Substitutions in a minibinder designed against Nodulation protein S

The target was Nodulation protein S from Sinorhizobium fredii.

Target sequence: MCKSLCRSVHGVSEANLTQVNNYHLLHRELAAEDPWRLDANAFEQERHSQMLRLSLSQGPITNALEVGCAAGAFTEKLAPYCKRLTVIDVVPRAIARTRQRMKESSHINWIVADVRQFSTQQLFDLIVVAEVLYYLEDVAAIRTAVHNLVSMLAPSGHMVFGSAIDANCRRWGHVAGAETVIAMLNETLIEVERLYCRGASVNEDCLLSRFQKSTT

Starting binder sequence: MPKRPFVQMTDELFEIIEEAFEEAEQNPNASEELVEEIDRAVIEFLRNGGDPEDLRRALQEVLERYR

A model of the two together, with the target as the first chain:
Amino acid sequence: MCKSLCRSVHGVSEANLTQVNNYHLLHRELAAEDPWRLDANAFEQERHSQMLRLSLSQGPITNALEVGCAAGAFTEKLAPYCKRLTVIDVVPRAIARTRQRMKESSHINWIVADVRQFSTQQLFDLIVVAEVLYYLEDVAAIRTAVHNLVSMLAPSGHMVFGSAIDANCRRWGHVAGAETVIAMLNETLIEVERLYCRGASVNEDCLLSRFQKSTT
Amino acid sequence: MPKRPFVQMTDELFEIIEEAFEEAEQNPNASEELVEEIDRAVIEFLRNGGDPEDLRRALQEVLERYR
């Protein structure tokens, strides 16, 4: 439920109250600014704070990639620290709404793209990918996306990954979640930090992790 | 396996897309299906390329079905 509701918020936009979909409970609770939902909002704020701390672990960011921007809450936190930022999302509305929200930021490159297909000759000293990969249809598709992202990571770069844990993703009908992707990343990168983020219930728990390229 | 191309969005394309979502937001008959149809139409346009006015026409056709 929570994961599907998070995806639905991402795909439906917080601004369209007449389009409350089958994830109505999450949209109403997250978008309504209801005081009784402060703990859910606090969880998201803490998670984004930790994602930012991890992103800044190696000093200033020259060229970052953010995979999945949803409503742009994390994009707004990250962008001031990046000389250049590329933001990709497969959902056109996510890109359009986040760009509109941040239209004074001229250093951001906005791209509607599938993470498996996005390609560029530039390399990124930071890649952030959170709450995205479990939408893919199977483990092979997830592995394709992971390999694509790793291929775009600069030699001294690092990756910040976040996802609901496997158990939660599977409960929501997805094939895999955080533990599965972290295992894939460990095949080619070096894991340097992992955080278990406790939600309001175990059904909302997620992992955050940071990976670096091998120095050899 | 070769990666499929992607297209940088121009300010004009963003304006067209933003206008469509704003109209959908104001439509009392709007639903998740309308928003998803707009998203799909944008994705299809970006894959095929074309004139920005082709996108505007495609999005207007989607919106008309929900009026």

All structures and outcomes described here were predicted by a model, and none was measured in an experiment.

Round 1. The binder substitutions F6W and F14L together ranked higher than the starting design and gave the new parent. On the binder's strand, W6 kept contact with target I111 and F118 and exchanged target S119 for A113. In helix 1, the smaller L14 retained target R99 and W110 but lost I95. The binder shifted, and its V7 and M9 formed backbone hydrogen bonds with target V112 and W110. This strand pairing may explain the gain, though neither substitution was tested alone.

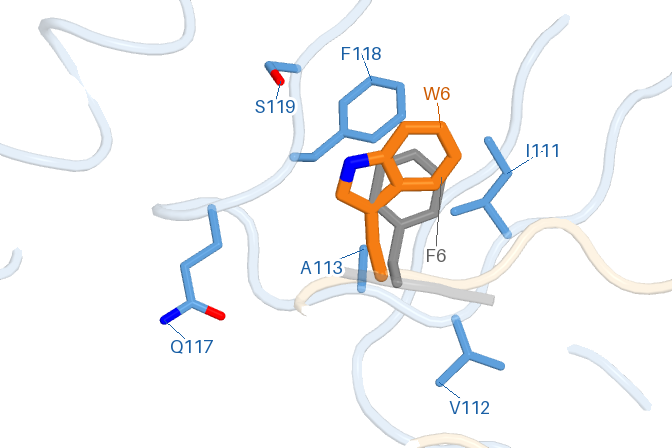
F6W beside target I111, A113, F118 and S119, with the old side chain gray, the new one orange and target residues blue. Dashes in these pictures mark polar contacts in a single prediction; the description keeps to bonds found in a majority of the models.

Round 2. F21Y made binding more likely, by the model, and was carried forward. Both rings lay against target R93 from helix 1. The added hydroxyl may suit that polar neighbor, but the pose moved without a new hydrogen bond at this position, leaving the cause uncertain.

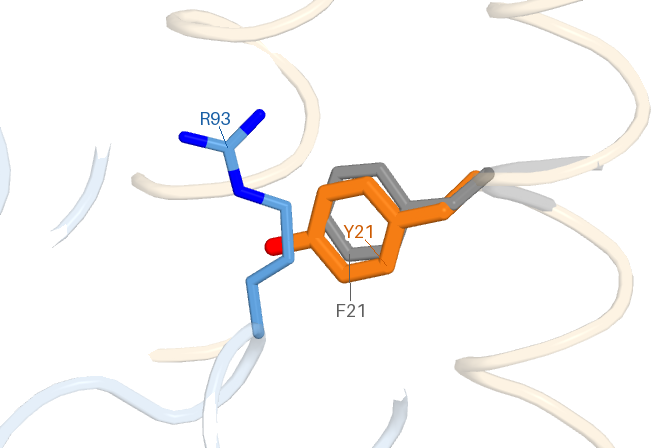
F21Y beside target R93, with the old binder laid onto the new pose.

Round 3. E25D left the ranking essentially unchanged and was not kept. In helix 1, binder E25 had only grazed target R97, whereas the shorter aspartate formed a salt bridge with it. Such pairs often yield little where water competes for the charges, which may have applied here.

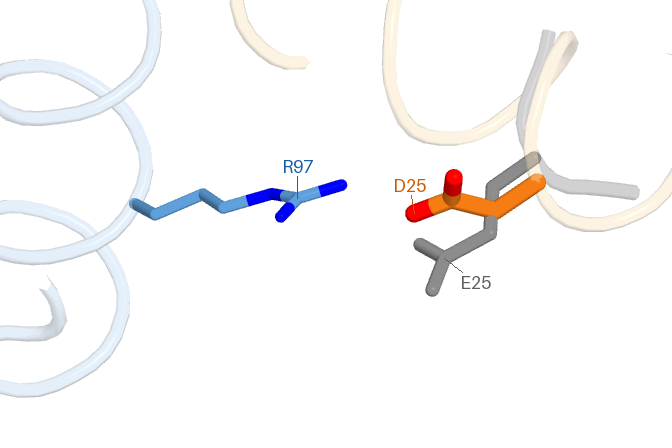
E25D beside target R97.

Round 4. A design carrying Q8E, Y21F and E22A ranked lower, so the parent stood. Binder strand position 8 traded contact with target I111 for a hydrogen bond to target N109, and A22 in helix 1 lost the glutamate's hydrogen bond to target Q100. Binder F21 still met target R93 in a shifted pose. Removal of the hydroxyl favored in round 2 was a plausible cause, although the other substitutions could have contributed.

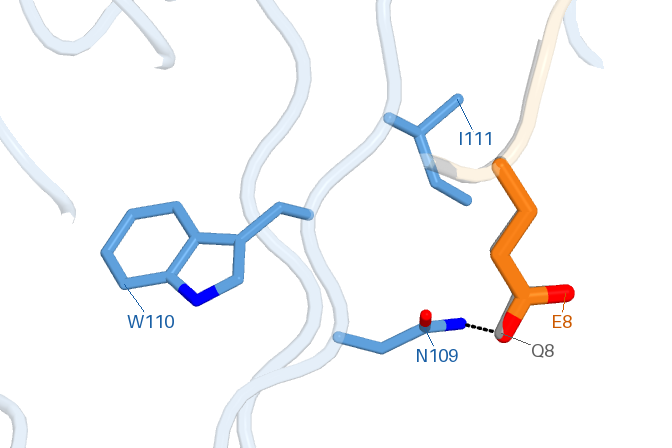
Q8E beside target N109, W110 and I111.

Round 5. M9L with E22G was expected neither to help nor to hurt, and the pair was set aside. In the loop after the binder's strand, L9 preserved the backbone bond to target W110 and contact with target V112, but no longer packed against W110. Binder G22 gave up the hydrogen bond to target Q100, suggesting that this bond was dispensable.

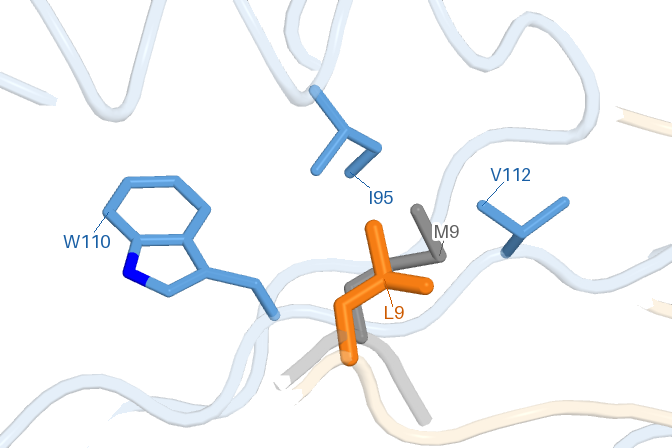
M9L among target I95, W110 and V112.

Round 6. Combining P5T, I17M and V35A produced a higher-ranking design, which became the parent. Each original residue had made only glancing contact. Now binder loop residue T5 rested on target Q117, M17 in helix 1 reached target P92 and A96, and A35 in helix 2 met target R93. As the pose shifted, binder Y21 added contacts with target P92 and A96 and a hydrogen bond to the R93 backbone. A flexible methionine and a smaller alanine may together have allowed a closer fit around this target helix.

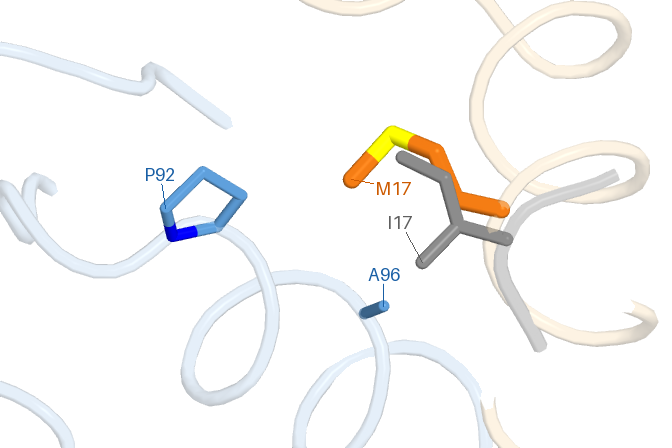
I17M beside target P92 and A96.

Round 7. E22L and I43Y were together expected to hurt and were discarded. Binder L22 lost the bond to target Q100. In helix 2, Y43 touched target P92 as isoleucine had and added a hydrogen bond to the target V90 backbone. However, binder Y21 and D39 both lost contact with P92, and Y21 lost its bond to target R93. The bulky ring may have disturbed the surrounding fit.

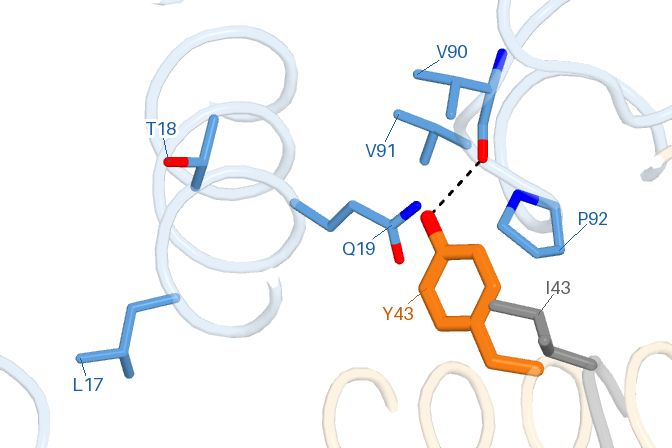
I43Y near target L17, V90, V91 and P92.

Round 8. With E37H and I43Y, the design ranked far lower and was rejected. Binder position 37, in helix 2, had no stable target contact before or after. Y43 extended beyond target P92 to E14, L17, N21 and V112, hydrogen bonding to target N21 and the V90 backbone, while binder D39 again lost P92. Two losses sharing I43Y cast suspicion on the tyrosine despite its added contacts, but those contacts did not explain the size of this drop.

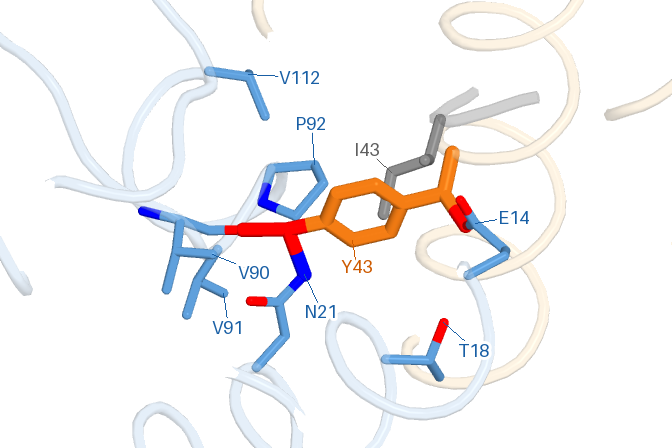
I43Y among target E14, N21, V90, P92 and V112.

Round 9. R40E ranked about level with the parent, which was retained. The arginine in binder helix 2 had no lasting partner on the target, while the glutamate touched target L17. Binder E36 also gained a salt bridge to target R28, and binder E22 lost its bond to target Q100. Reversing this charge thus rearranged contacts without a net predicted benefit.

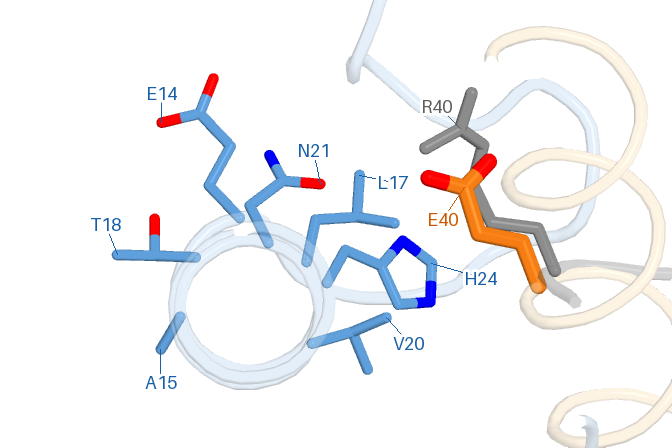
R40E near target L17, V20, N21 and H24.

Round 10. E18Y plus E25Y probably made the design less likely to bind, by the model, and neither was kept. In binder helix 1, E18 had formed a salt bridge with target R99 and touched target A96 and Q100; Y18 retained only Q100. Binder Y25 replaced a salt bridge to target R97 with a hydrogen bond. Removing two acids facing arginines may have been costly, even though binder E15 picked up a bridge to R99.

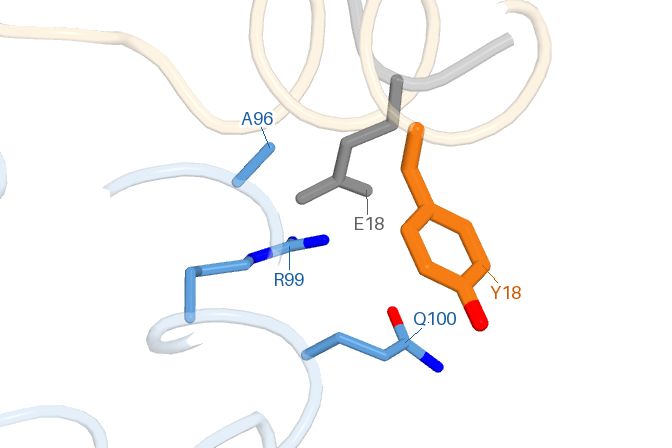
E18Y beside target A96, R99 and Q100.

Round 11. The reversion T5P made no appreciable difference to the ranking, and the parent kept threonine. Either residue in this binder loop lay against target Q117. This suggested that the gain in round 6 had come mainly from I17M, V35A or both.

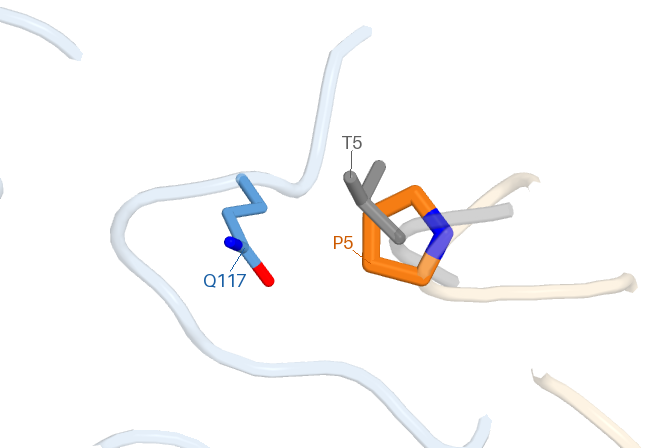
T5P beside target Q117.

Round 12. Pairing R40E with I43L gave much the same rank, so the parent was unchanged. In binder helix 2, E40 brushed target Y23, where arginine had lacked a steady contact, and L43 kept target P92 while adding Y23. Position 43 appeared to accept another aliphatic residue of the same size more readily than tyrosine.

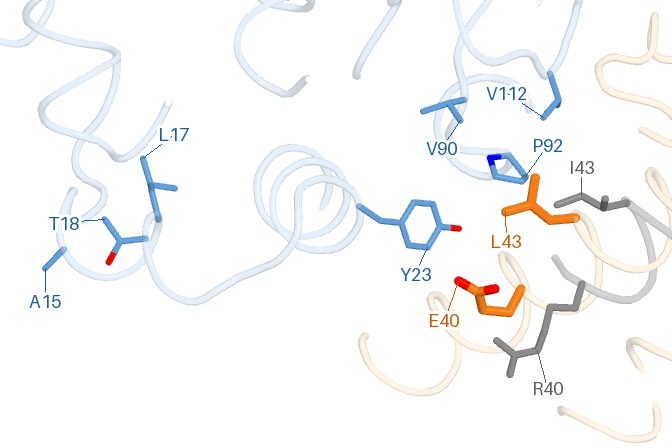
I43L and R40E near target L17, Y23 and P92.

Round 13. M9G was expected to hurt and was not adopted. The binder's methionine had packed against target W110 and V112 and made a backbone hydrogen bond to W110, whereas glycine scarcely reached W110. Binder W6 also lost target I111, and binder L14 lost target W110. Since leucine had preserved the backbone bond in round 5, a sizable hydrophobic side chain probably held this loop in place in a way that flexible glycine could not.

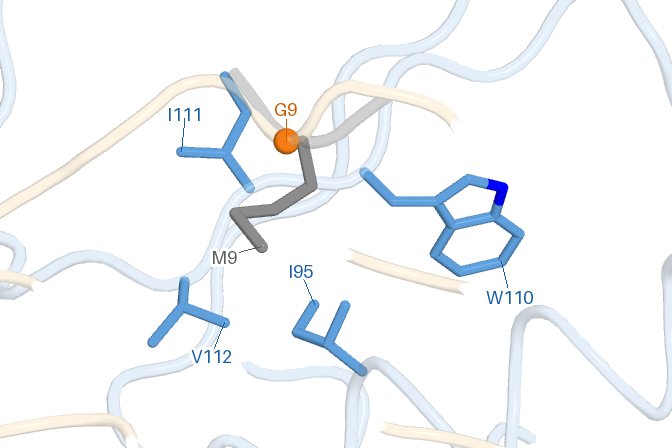
M9G among target I95, W110, I111 and V112.

Round 14. T5L and E36M jointly ranked higher and were carried forward. Where binder T5 had simply rested on target Q117, L5 packed against target V112 and used its backbone to hydrogen bond with the target D114 backbone and with Q117. In helix 2, binder position 36 moved from target Y23 to N21 as the pose shifted. Longer strand pairing with added hydrophobic contact offered a reasonable explanation, but the two substitutions were not separated.

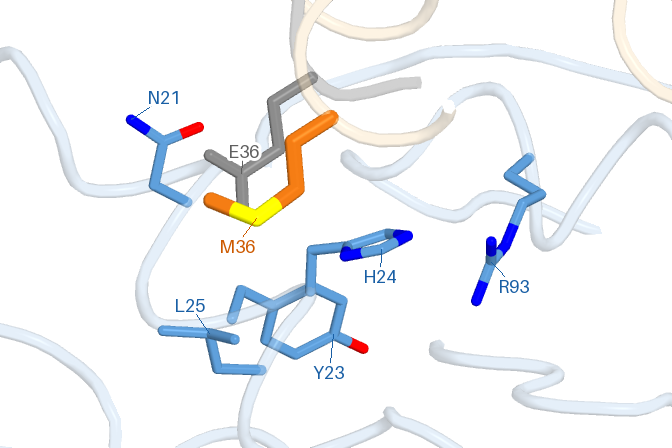
E36M near target N21, Y23 and H24.

Round 15. W6S, E18Q and Y21W left the design less likely to bind, by the model, and were dropped. Binder S6 only skimmed target I111, A113, F118 and S119, which tryptophan had covered. Neutral Q18 lost the salt bridge to target R99 and its other steady contacts. In the shifted pose, binder W21 kept target P92, R93 and A96 but lacked tyrosine's bond to the R93 backbone. Any of these losses could have mattered.

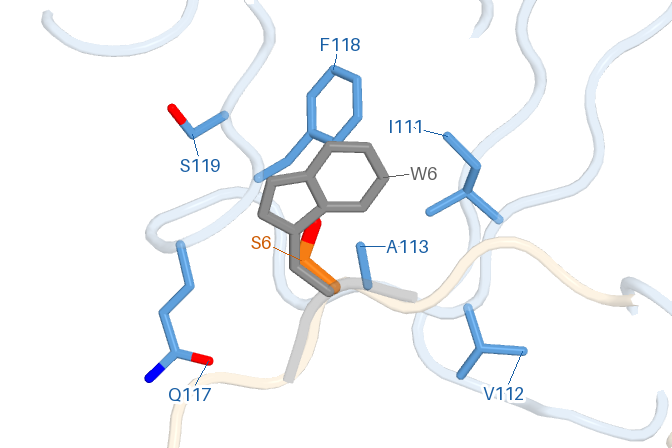
W6S beside target I111, A113, F118 and S119.

Round 16. The combination of L5P, D39E and I43L ranked lower and did not replace the parent. The pose moved, and binder P5 lost leucine's packing on target V112 and its bonds to target D114 and Q117. In helix 2, E39 kept the bond to the target R93 backbone but left P92 for target Y23, H27 and R93. Binder L43 retained target P92 and exchanged V20 for L17 and Y23. Proline has no backbone NH to donate, which may have been harmless in round 11 but costly once position 5 made backbone bonds; the other substitutions could not be excluded.

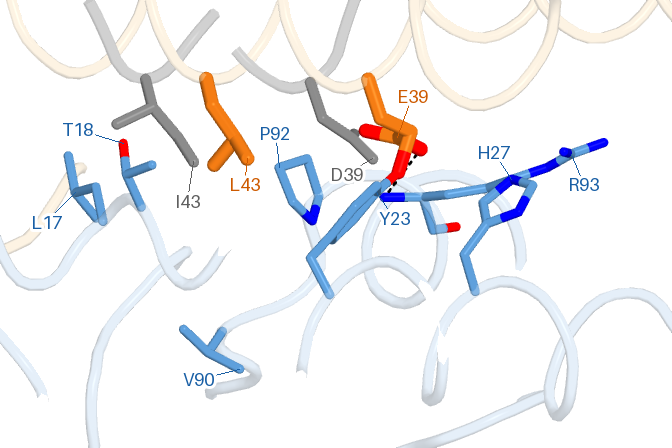
D39E and I43L near target L17, Y23, H27, P92 and R93.

The best design came from round 14 and ranked far higher than the start, with a confidently predicted interface. Relative to the starting binder, it carried P5L, F6W, F14L, I17M, F21Y, V35A and E36M.

Final binder sequence: MPKRLWVQMTDELLEIMEEAYEEAEQNPNASEELAMEIDRAVIEFLRNGGDPEDLRRALQEVLERYR

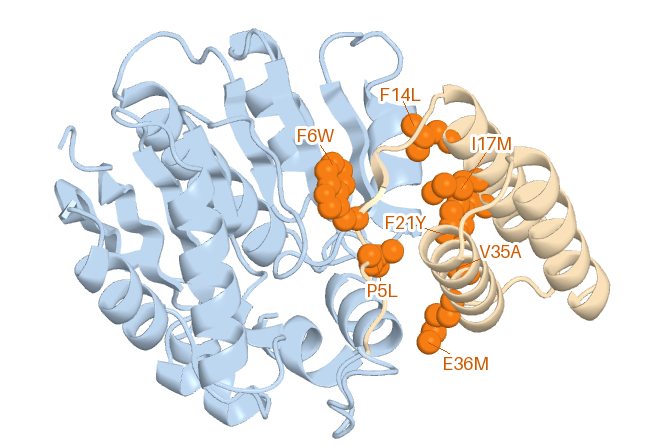
The final complex, with the target pale blue, the binder pale orange and side chains that differ from the start shown as orange spheres.

Overall, the predictions favored a binder whose backbone at positions 5, 7 and 9 paired with target D114, V112 and W110. Hydrophobic side chains accompanied that pairing: leucine at 5, tryptophan at 6 over target I111 and F118, and methionine or leucine at 9. Around target P92, R93 and A96, they favored tyrosine at binder position 21, together with methionine at 17, alanine at 35, aspartate at 39 and a medium aliphatic residue at 43. Acids at binder positions 11, 18, 25 and 32 complemented target R99, R97 and R93. The predictions disfavored glycine at binder position 9 and, on the less direct evidence of combined substitutions, tyrosine at 43, serine at 6, loss of the acid at 18 and proline in place of L5. Extra contacts with target residues from E14 to R28 did not reliably improve predicted binding.